# Designing a minibinder for a Stomatobaculum glutaredoxin domain

The target is a glutaredoxin domain-containing protein from Stomatobaculum.

Target sequence: MAKEILLFTRDDCGYCAKAHKGIRELMEENPVYKTLHIREVEETREPEFIEKFDYYAVPTLYLGGVKKFEAHIGMGYDEIKTAVKRVFDEALD

Starting binder: QQQQDDEAMVEAIAKRIVLKNKKKIKEQGAAARAALYRFLRERFGEYMSAELFARLLEIVERLLQQ

The two are predicted to dock like this:
């Protein structure tokens, strides 16, 4: 059973913009990442998820129902892209 | 730009904290509030400067009063 990646974001979030850029670059660099099952949940459009999942900062990534990454203050682009890559690689295992 | 992103993140975190906890605090009062502050220090104390953490608490307190 393929595991689903949940990506929690907010449209007005600068950290989320970094994650989106990182995802695009990862998929260009390694097309196997395009096979991943990624569901992006934008929390202002789907606010019911906020109380159902254990996150307080976005972007946050869950894999198979387990939180794998949650952004924190001070993270730069390279840190976020590296964290996303780790989740992508785990999802391919 | 980084300062704006950090301030926006702190405000958004505070809003999610209140959303997740307001009912419990309303129902259980001081005990739930004390537990919340211990959780906030444990979860966010390492990753925020003292100034940002104080700002987080200030926003949470304001939102809980609404």

Every structure and every verdict on binding here comes from computation, and none has been measured in an experiment.

1. What does glutamine in place of Glu61 do to the starting binder, our first template? This glutamate sits in the third helix and makes no lasting contact with the target. The design comes out behind in the prediction, so the mutation is dropped. Glutamine makes no lasting contact either, leaving the loss unexplained.

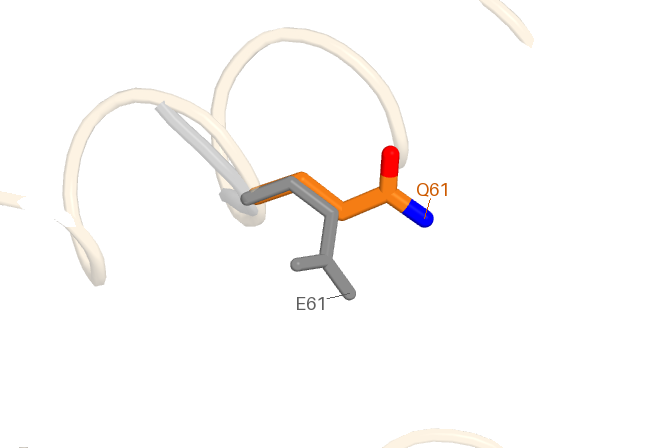
Glutamine in place of Glu61, with the old side chain gray and the new one orange; target residues are blue in close-ups, but none is near enough here. Each close-up shows one of several predicted models, with close polar atoms joined by dashes; the discussion ignores those that don't recur across predictions.

2. How does the binder fare with valine in place of Ile13, leucine in place of Lys20 and phenylalanine in place of Tyr47? In the first helix, Ile13 rests against target Tyr56 and Ala57, while Lys20 touches target Ile50 and Tyr56 and hydrogen-bonds to the backbone of Ile50, Phe53 and Tyr55. Tyr47, in the second helix, meets target His72. The combination is predicted to diminish binding and is set aside. Valine and phenylalanine keep the old contacts, but leucine retains only target Tyr56. Binder Arg16 takes over two of the backbone bonds and loses its salt bridge to target Glu43. That suggests the lysine matters, though this design cannot separate the three mutations.

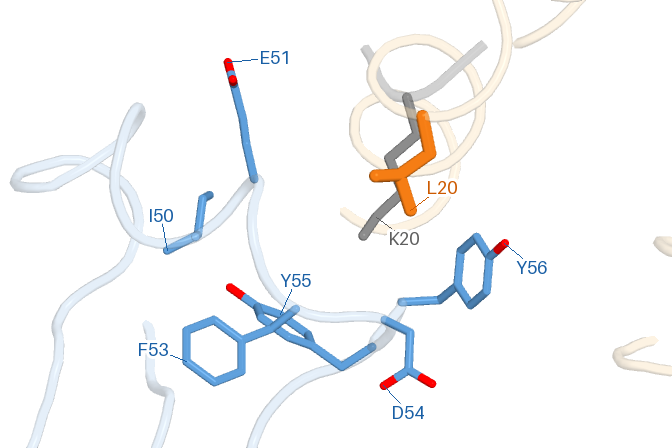
Leucine in place of Lys20, near target Ile50, Phe53, Tyr55 and Tyr56.

3. What about tryptophan in place of the binder's Ile13, against target Tyr56 and Ala57? The prediction puts this design far behind, and the template stands. Tryptophan keeps target Tyr56 and reaches Ile73 but loses Ala57. Its double ring is probably too bulky to settle where isoleucine fits.

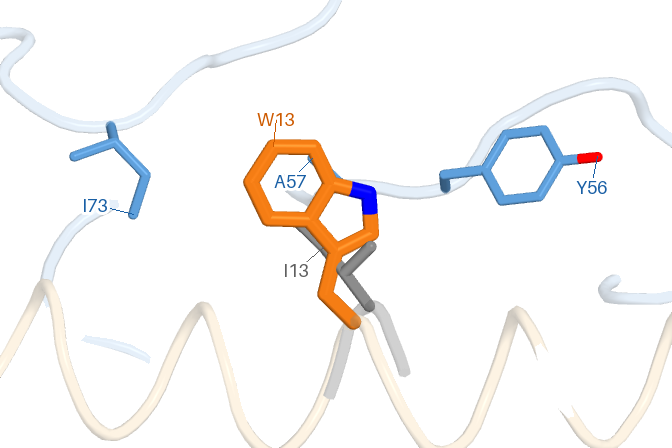
Tryptophan in place of Ile13, with target Tyr56, Ala57 and Ile73.

4. What follows from valine in place of Ile25, proline in place of Ala30 and phenylalanine in place of Tyr37? Ile25 lies in the binder's first helix and the others in its second, none in regular contact with the target. Predicted binding diminishes, so all three are discarded. The replacements also stay off the target, and the contacts offer no explanation. Proline can disturb a helix, but no single mutation can be blamed here.

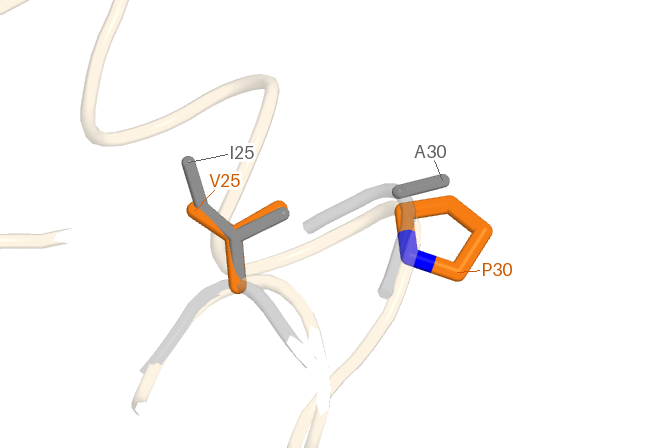
Valine in place of Ile25 and proline in place of Ala30, with no target residue close enough to draw.

5. What does valine in place of Ile13 do alone, where the binder meets target Tyr56 and Ala57? It comes out level in the prediction, and the template keeps isoleucine. Valine holds both contacts, and binder Met9 adds one with target Ala71. A slightly smaller branched side chain seems sufficient, which points suspicion toward the other mutations in design 2.

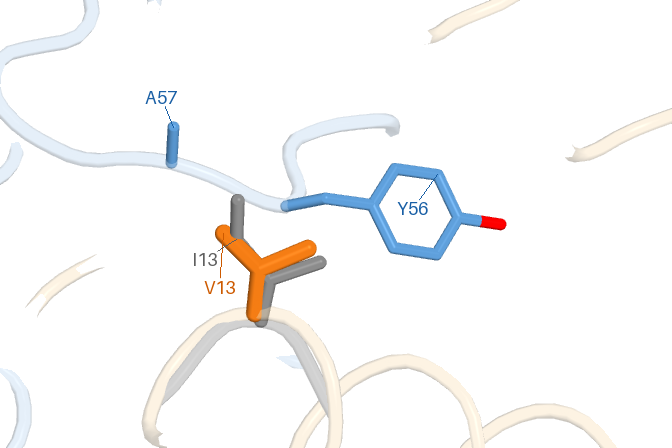
Valine in place of Ile13, beside target Tyr56 and Ala57.

6. How does glutamine in place of the binder's Tyr47 compare, given that the tyrosine leans on target His72? Predicted binding is essentially unchanged, and tyrosine stays. Glutamine only grazes target His72 and Ile73, so the aromatic contact appears to contribute little.

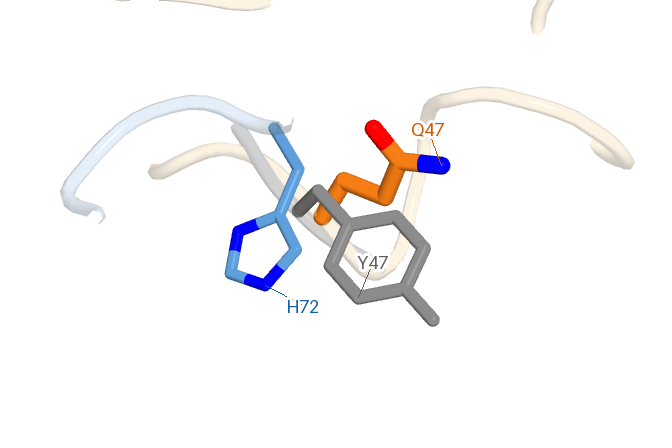
Glutamine in place of Tyr47, next to target His72.

7. What happens with glycine in place of Ala12, a residue of the binder's first helix with no consistent partner on the target? The mutation is predicted to boost binding, and this design becomes the template. Glycine just brushes target Tyr56, while binder Met9 gains contact with target Ala71 and binder Arg16 with target Val58. Glycine usually costs a helix some stability, but removing the methyl group may let this one sit closer to the target.

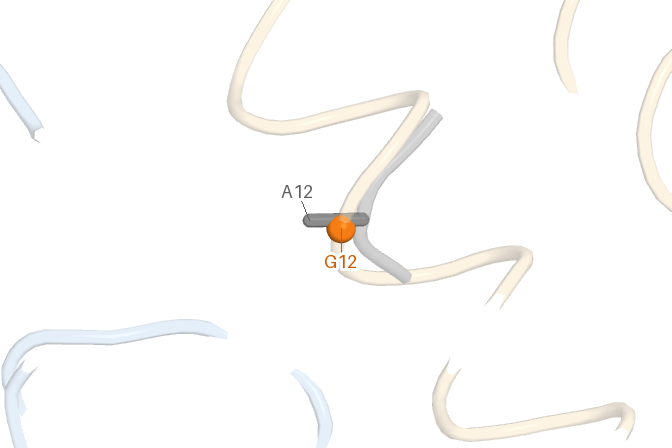
Glycine in place of Ala12, with no target residue near enough to show.

8. Does alanine in place of Val10 matter, when this valine in the binder's first helix only skims target Ile73? The design ties with the template in the prediction and is not adopted. Alanine gives up that faint contact, which was presumably worth little.

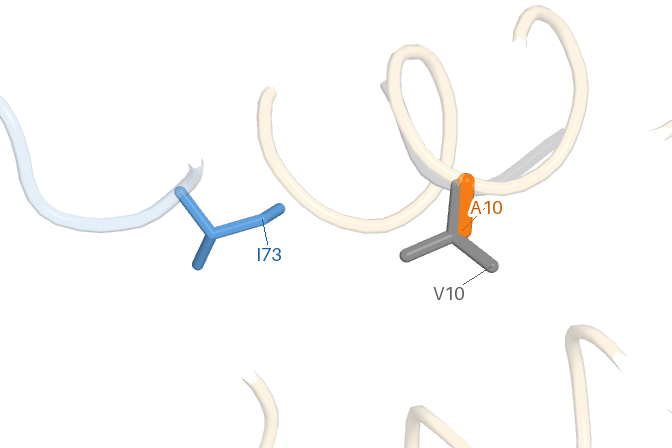
Alanine in place of Val10, with target Ile73.

9. What comes of glutamate in place of Lys15, a charge reversal in the binder's first helix at a residue with no regular target contact? Predicted binding holds steady, and lysine remains. Glutamate does form a salt bridge with target Arg10. Such a pair may earn little if water already satisfies both charges when they are apart.

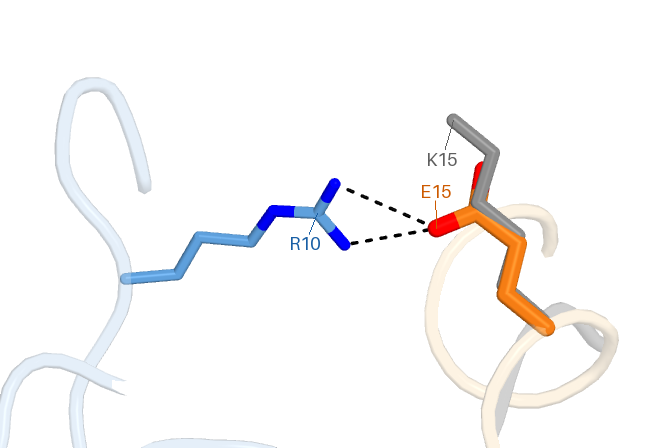
Glutamate in place of Lys15, beside target Arg10.

10. How do glutamate in place of Asp5, phenylalanine in place of Val10 and leucine in place of Phe39 work together? In the binder's first helix, Asp5 lies against target Tyr15 and Val10 skims target Ile73; in its second, Phe39 presses on target Tyr56. This design comes out behind in the prediction and is dropped. Glutamate adds target Gly14 and a salt bridge to Lys18, and the new phenylalanine settles on target Ile73. However, leucine hardly reaches target Tyr56, and binder Met48 loses target Ile73. Thinner cover around Tyr56 may outweigh the gains, though the mutations are not tested separately.

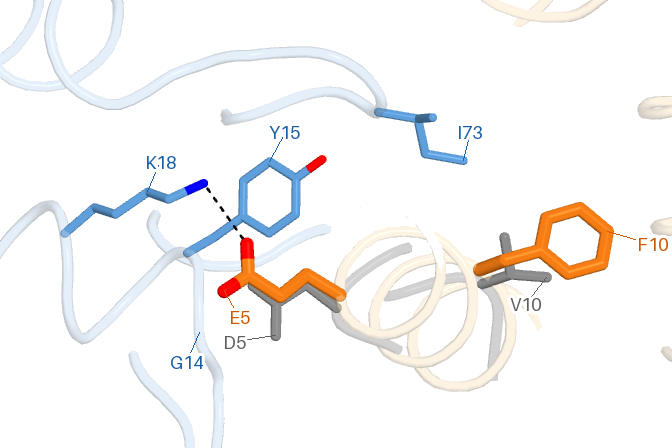
Glutamate in place of Asp5 and phenylalanine in place of Val10, with target Gly14, Tyr15, Lys18 and Ile73.

11. What about tryptophan in place of Gly12, leucine in place of Arg16 and leucine in place of Phe44? The binder's Gly12 brushes target Tyr56, and its second-helix Phe44 rests on that residue. Arg16, in the first helix, forms a salt bridge with target Glu43, hydrogen-bonds to the Tyr56 backbone and touches Ile50, Tyr55, Tyr56 and Val58. Binding is predicted to diminish sharply, so the template is unchanged. Tryptophan reaches target Arg10, Glu43 and Thr44, with a hydrogen bond to Glu43. But binder Leu16 keeps only target Ile50 and Tyr56, and binder Leu44 loses touch with the target. Losing arginine's polar bonds is a plausible cause, although all three mutations could contribute.

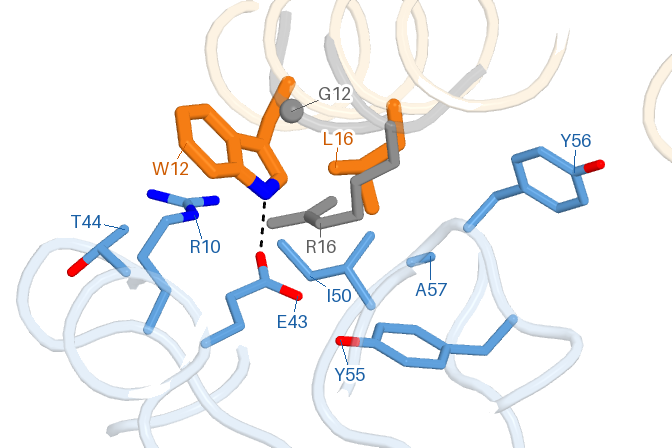
Leucine in place of Arg16 and tryptophan in place of Gly12, among target residues including Arg10, Glu43, Ile50 and Tyr56.

12. What is the effect of histidine in place of Asn21, which sits in the binder's first helix without a stable target contact? The design comes out ahead in the prediction and takes over as the template. Histidine hydrogen-bonds to target Tyr56. Its ring probably carries a polar nitrogen across a gap that asparagine does not span.

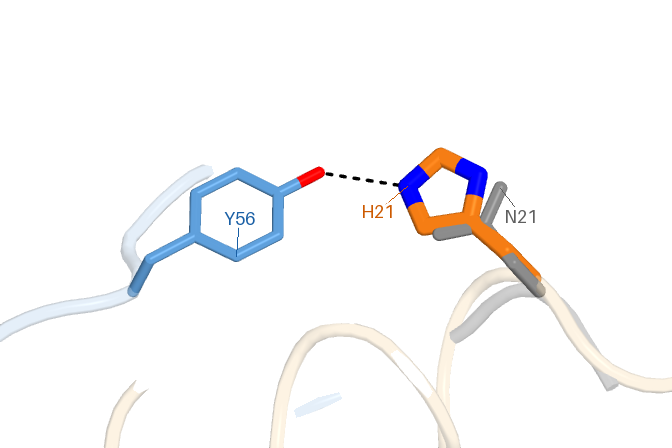
Histidine in place of Asn21, beside target Tyr56.

13. How does this template respond to glutamine in place of Tyr47, the binder residue lying against target His72? Once again the prediction is about even, and tyrosine is retained. This time glutamine holds the contact with target His72, further suggesting that the position does not need a ring.

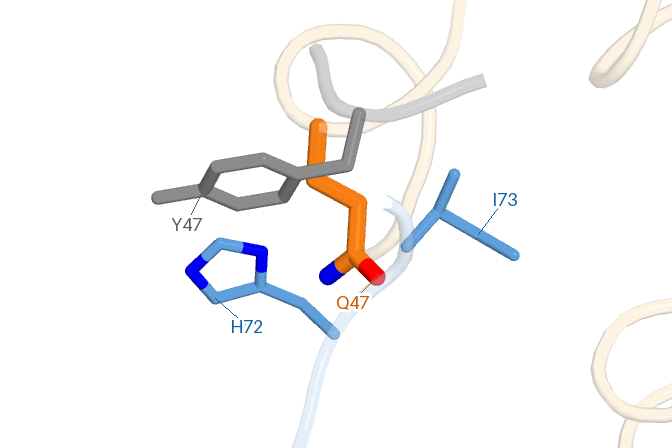
Glutamine in place of Tyr47, with target His72 and Ile73.

14. What happens with tyrosine in place of the binder's Arg16, which bonds to target Glu43 and the Tyr56 backbone while touching Ile50, Tyr55 and Val58? The design falls far behind in the prediction, and arginine stays. Tyrosine hydrogen-bonds to target Glu43 and still meets Ile50, Tyr55 and Tyr56, but the salt bridge, backbone bond and Val58 contact vanish. The site seems to need a flexible, positive side chain with several hydrogen-bond donors, which neither tyrosine nor leucine supplies.

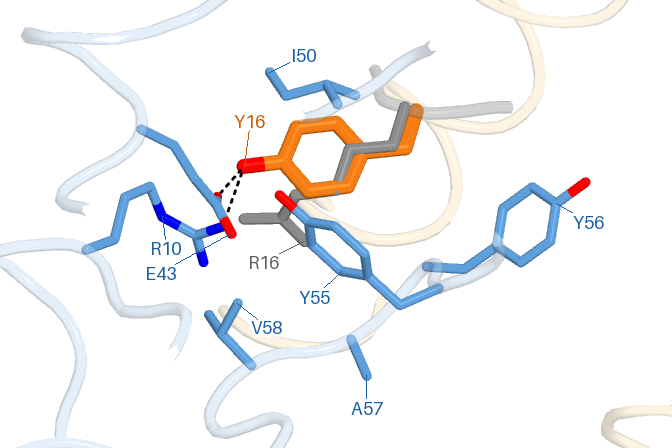
Tyrosine in place of Arg16, among target residues including Glu43, Ile50, Tyr55, Tyr56 and Val58.

15. Where do valine in place of Ile17, isoleucine in place of Leu19 and alanine in place of Leu40 lead? In the binder's first helix, Ile17 touches target Tyr56, and Leu19 touches target Ile50 and Glu51. Leu40, in its second helix, has no lasting target contact. Together the mutations are predicted to boost binding, and all three enter the template. Val17 and Ile19 keep the same partners, Ala40 stays off the target, and binder Arg16 now lies against target Glu43 as well as pairing with its charge. Subtle repacking may be responsible, but no one mutation can take the credit.

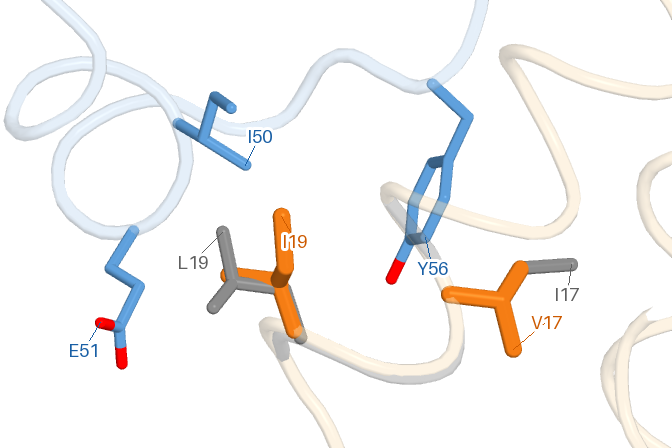
Isoleucine in place of Leu19 and valine in place of Ile17, with target Ile50, Glu51 and Tyr56.

16. What does leucine in place of Lys20 do by itself? This binder lysine still bonds to the backbone of target Ile50, Phe53 and Tyr55. The prediction places the design behind the template, which keeps lysine. Leucine touches only target Tyr56. Binder Arg16 takes up the three backbone bonds but loses its salt bridge to target Glu43, much as in design 2, and binder Gln2 loses a hydrogen bond to target Lys18. Lysine probably satisfies those backbone carbonyls and so frees arginine to pair with the glutamate.

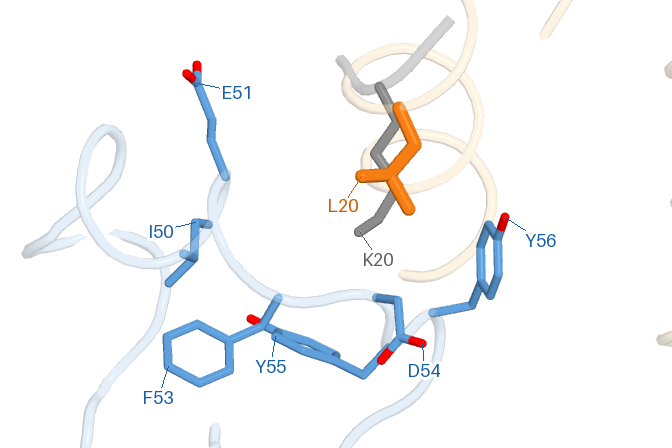
Leucine in place of Lys20, alongside target Ile50, Phe53, Tyr55 and Tyr56.

17. Does alanine in place of Leu57 make a difference, at a spot in the binder's third helix with no regular target contact? The two designs come out level in the prediction, so leucine stays. Alanine also has no partner on the target, and the modelled interface apparently tolerates the lost bulk.

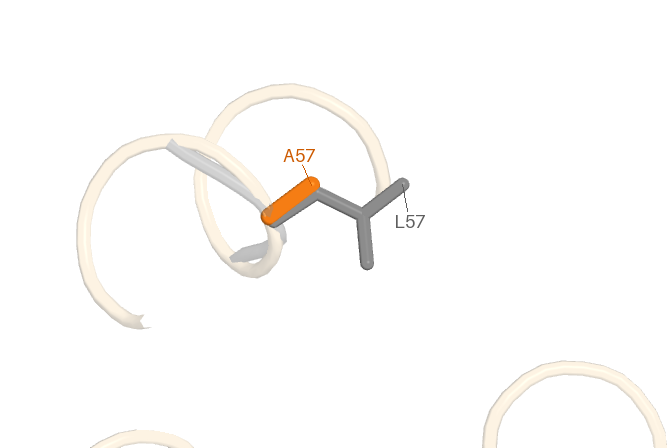
Alanine in place of Leu57, with no target residue within drawing range.

18. What about arginine in place of Lys26, a residue in the binder's first helix that lacks a lasting target contact? Predicted binding is much the same, and the template stands. Arginine keeps the positive charge and gains no contact, which probably explains the tie.

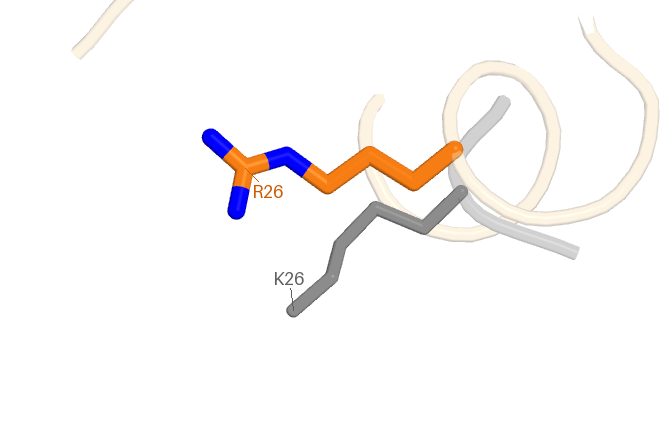
Arginine in place of Lys26, with no target residue close enough to appear.

The best overall is design 15, which comes out far ahead of the starting binder in the prediction and has a confidently modelled interface. It carries glycine in place of Ala12, valine in place of Ile17, isoleucine in place of Leu19, histidine in place of Asn21 and alanine in place of Leu40.

Final binder: QQQQDDEAMVEGIAKRVVIKHKKKIKEQGAAARAALYRFARERFGEYMSAELFARLLEIVERLLQQ

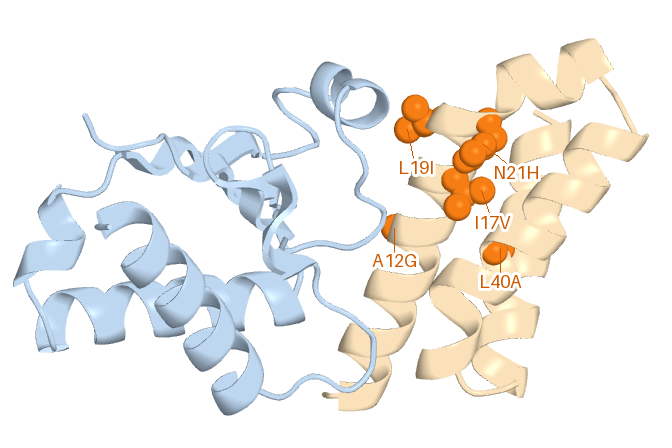
The whole final complex, with the target pale blue, the binder pale orange and the side chains that differ from the start as orange spheres.

The predictions favor a binder that surrounds target Tyr56. Compact branched side chains at binder positions 13 and 17 meet it from the first helix, Phe39 and Phe44 meet it from the second, and His21 adds a hydrogen bond. Glycine is preferred to alanine at position 12, and a branched hydrophobic residue at 19 covers target Ile50 and Glu51.

They also favor two positive residues with separate jobs: binder Arg16 for target Glu43 and the Tyr56 backbone, and binder Lys20 for the backbone of target Ile50, Phe53 and Tyr55. Elsewhere in the model, binder Gln2, Asp5, Asp6 and Met9 gather around target Tyr15, and binder Arg43 pairs with target Asp54 and Glu70, though none of these is tested alone. Binder position 47 accepts either tyrosine or glutamine.

The predictions argue against a bulky ring at binder position 13, against uncharged replacements at 16 or 20 and, less certainly, against trimming the phenylalanines at 39 and 44. An extra salt bridge does not guarantee a gain, and the designs predicted to bind best keep the existing network around target Tyr56 intact.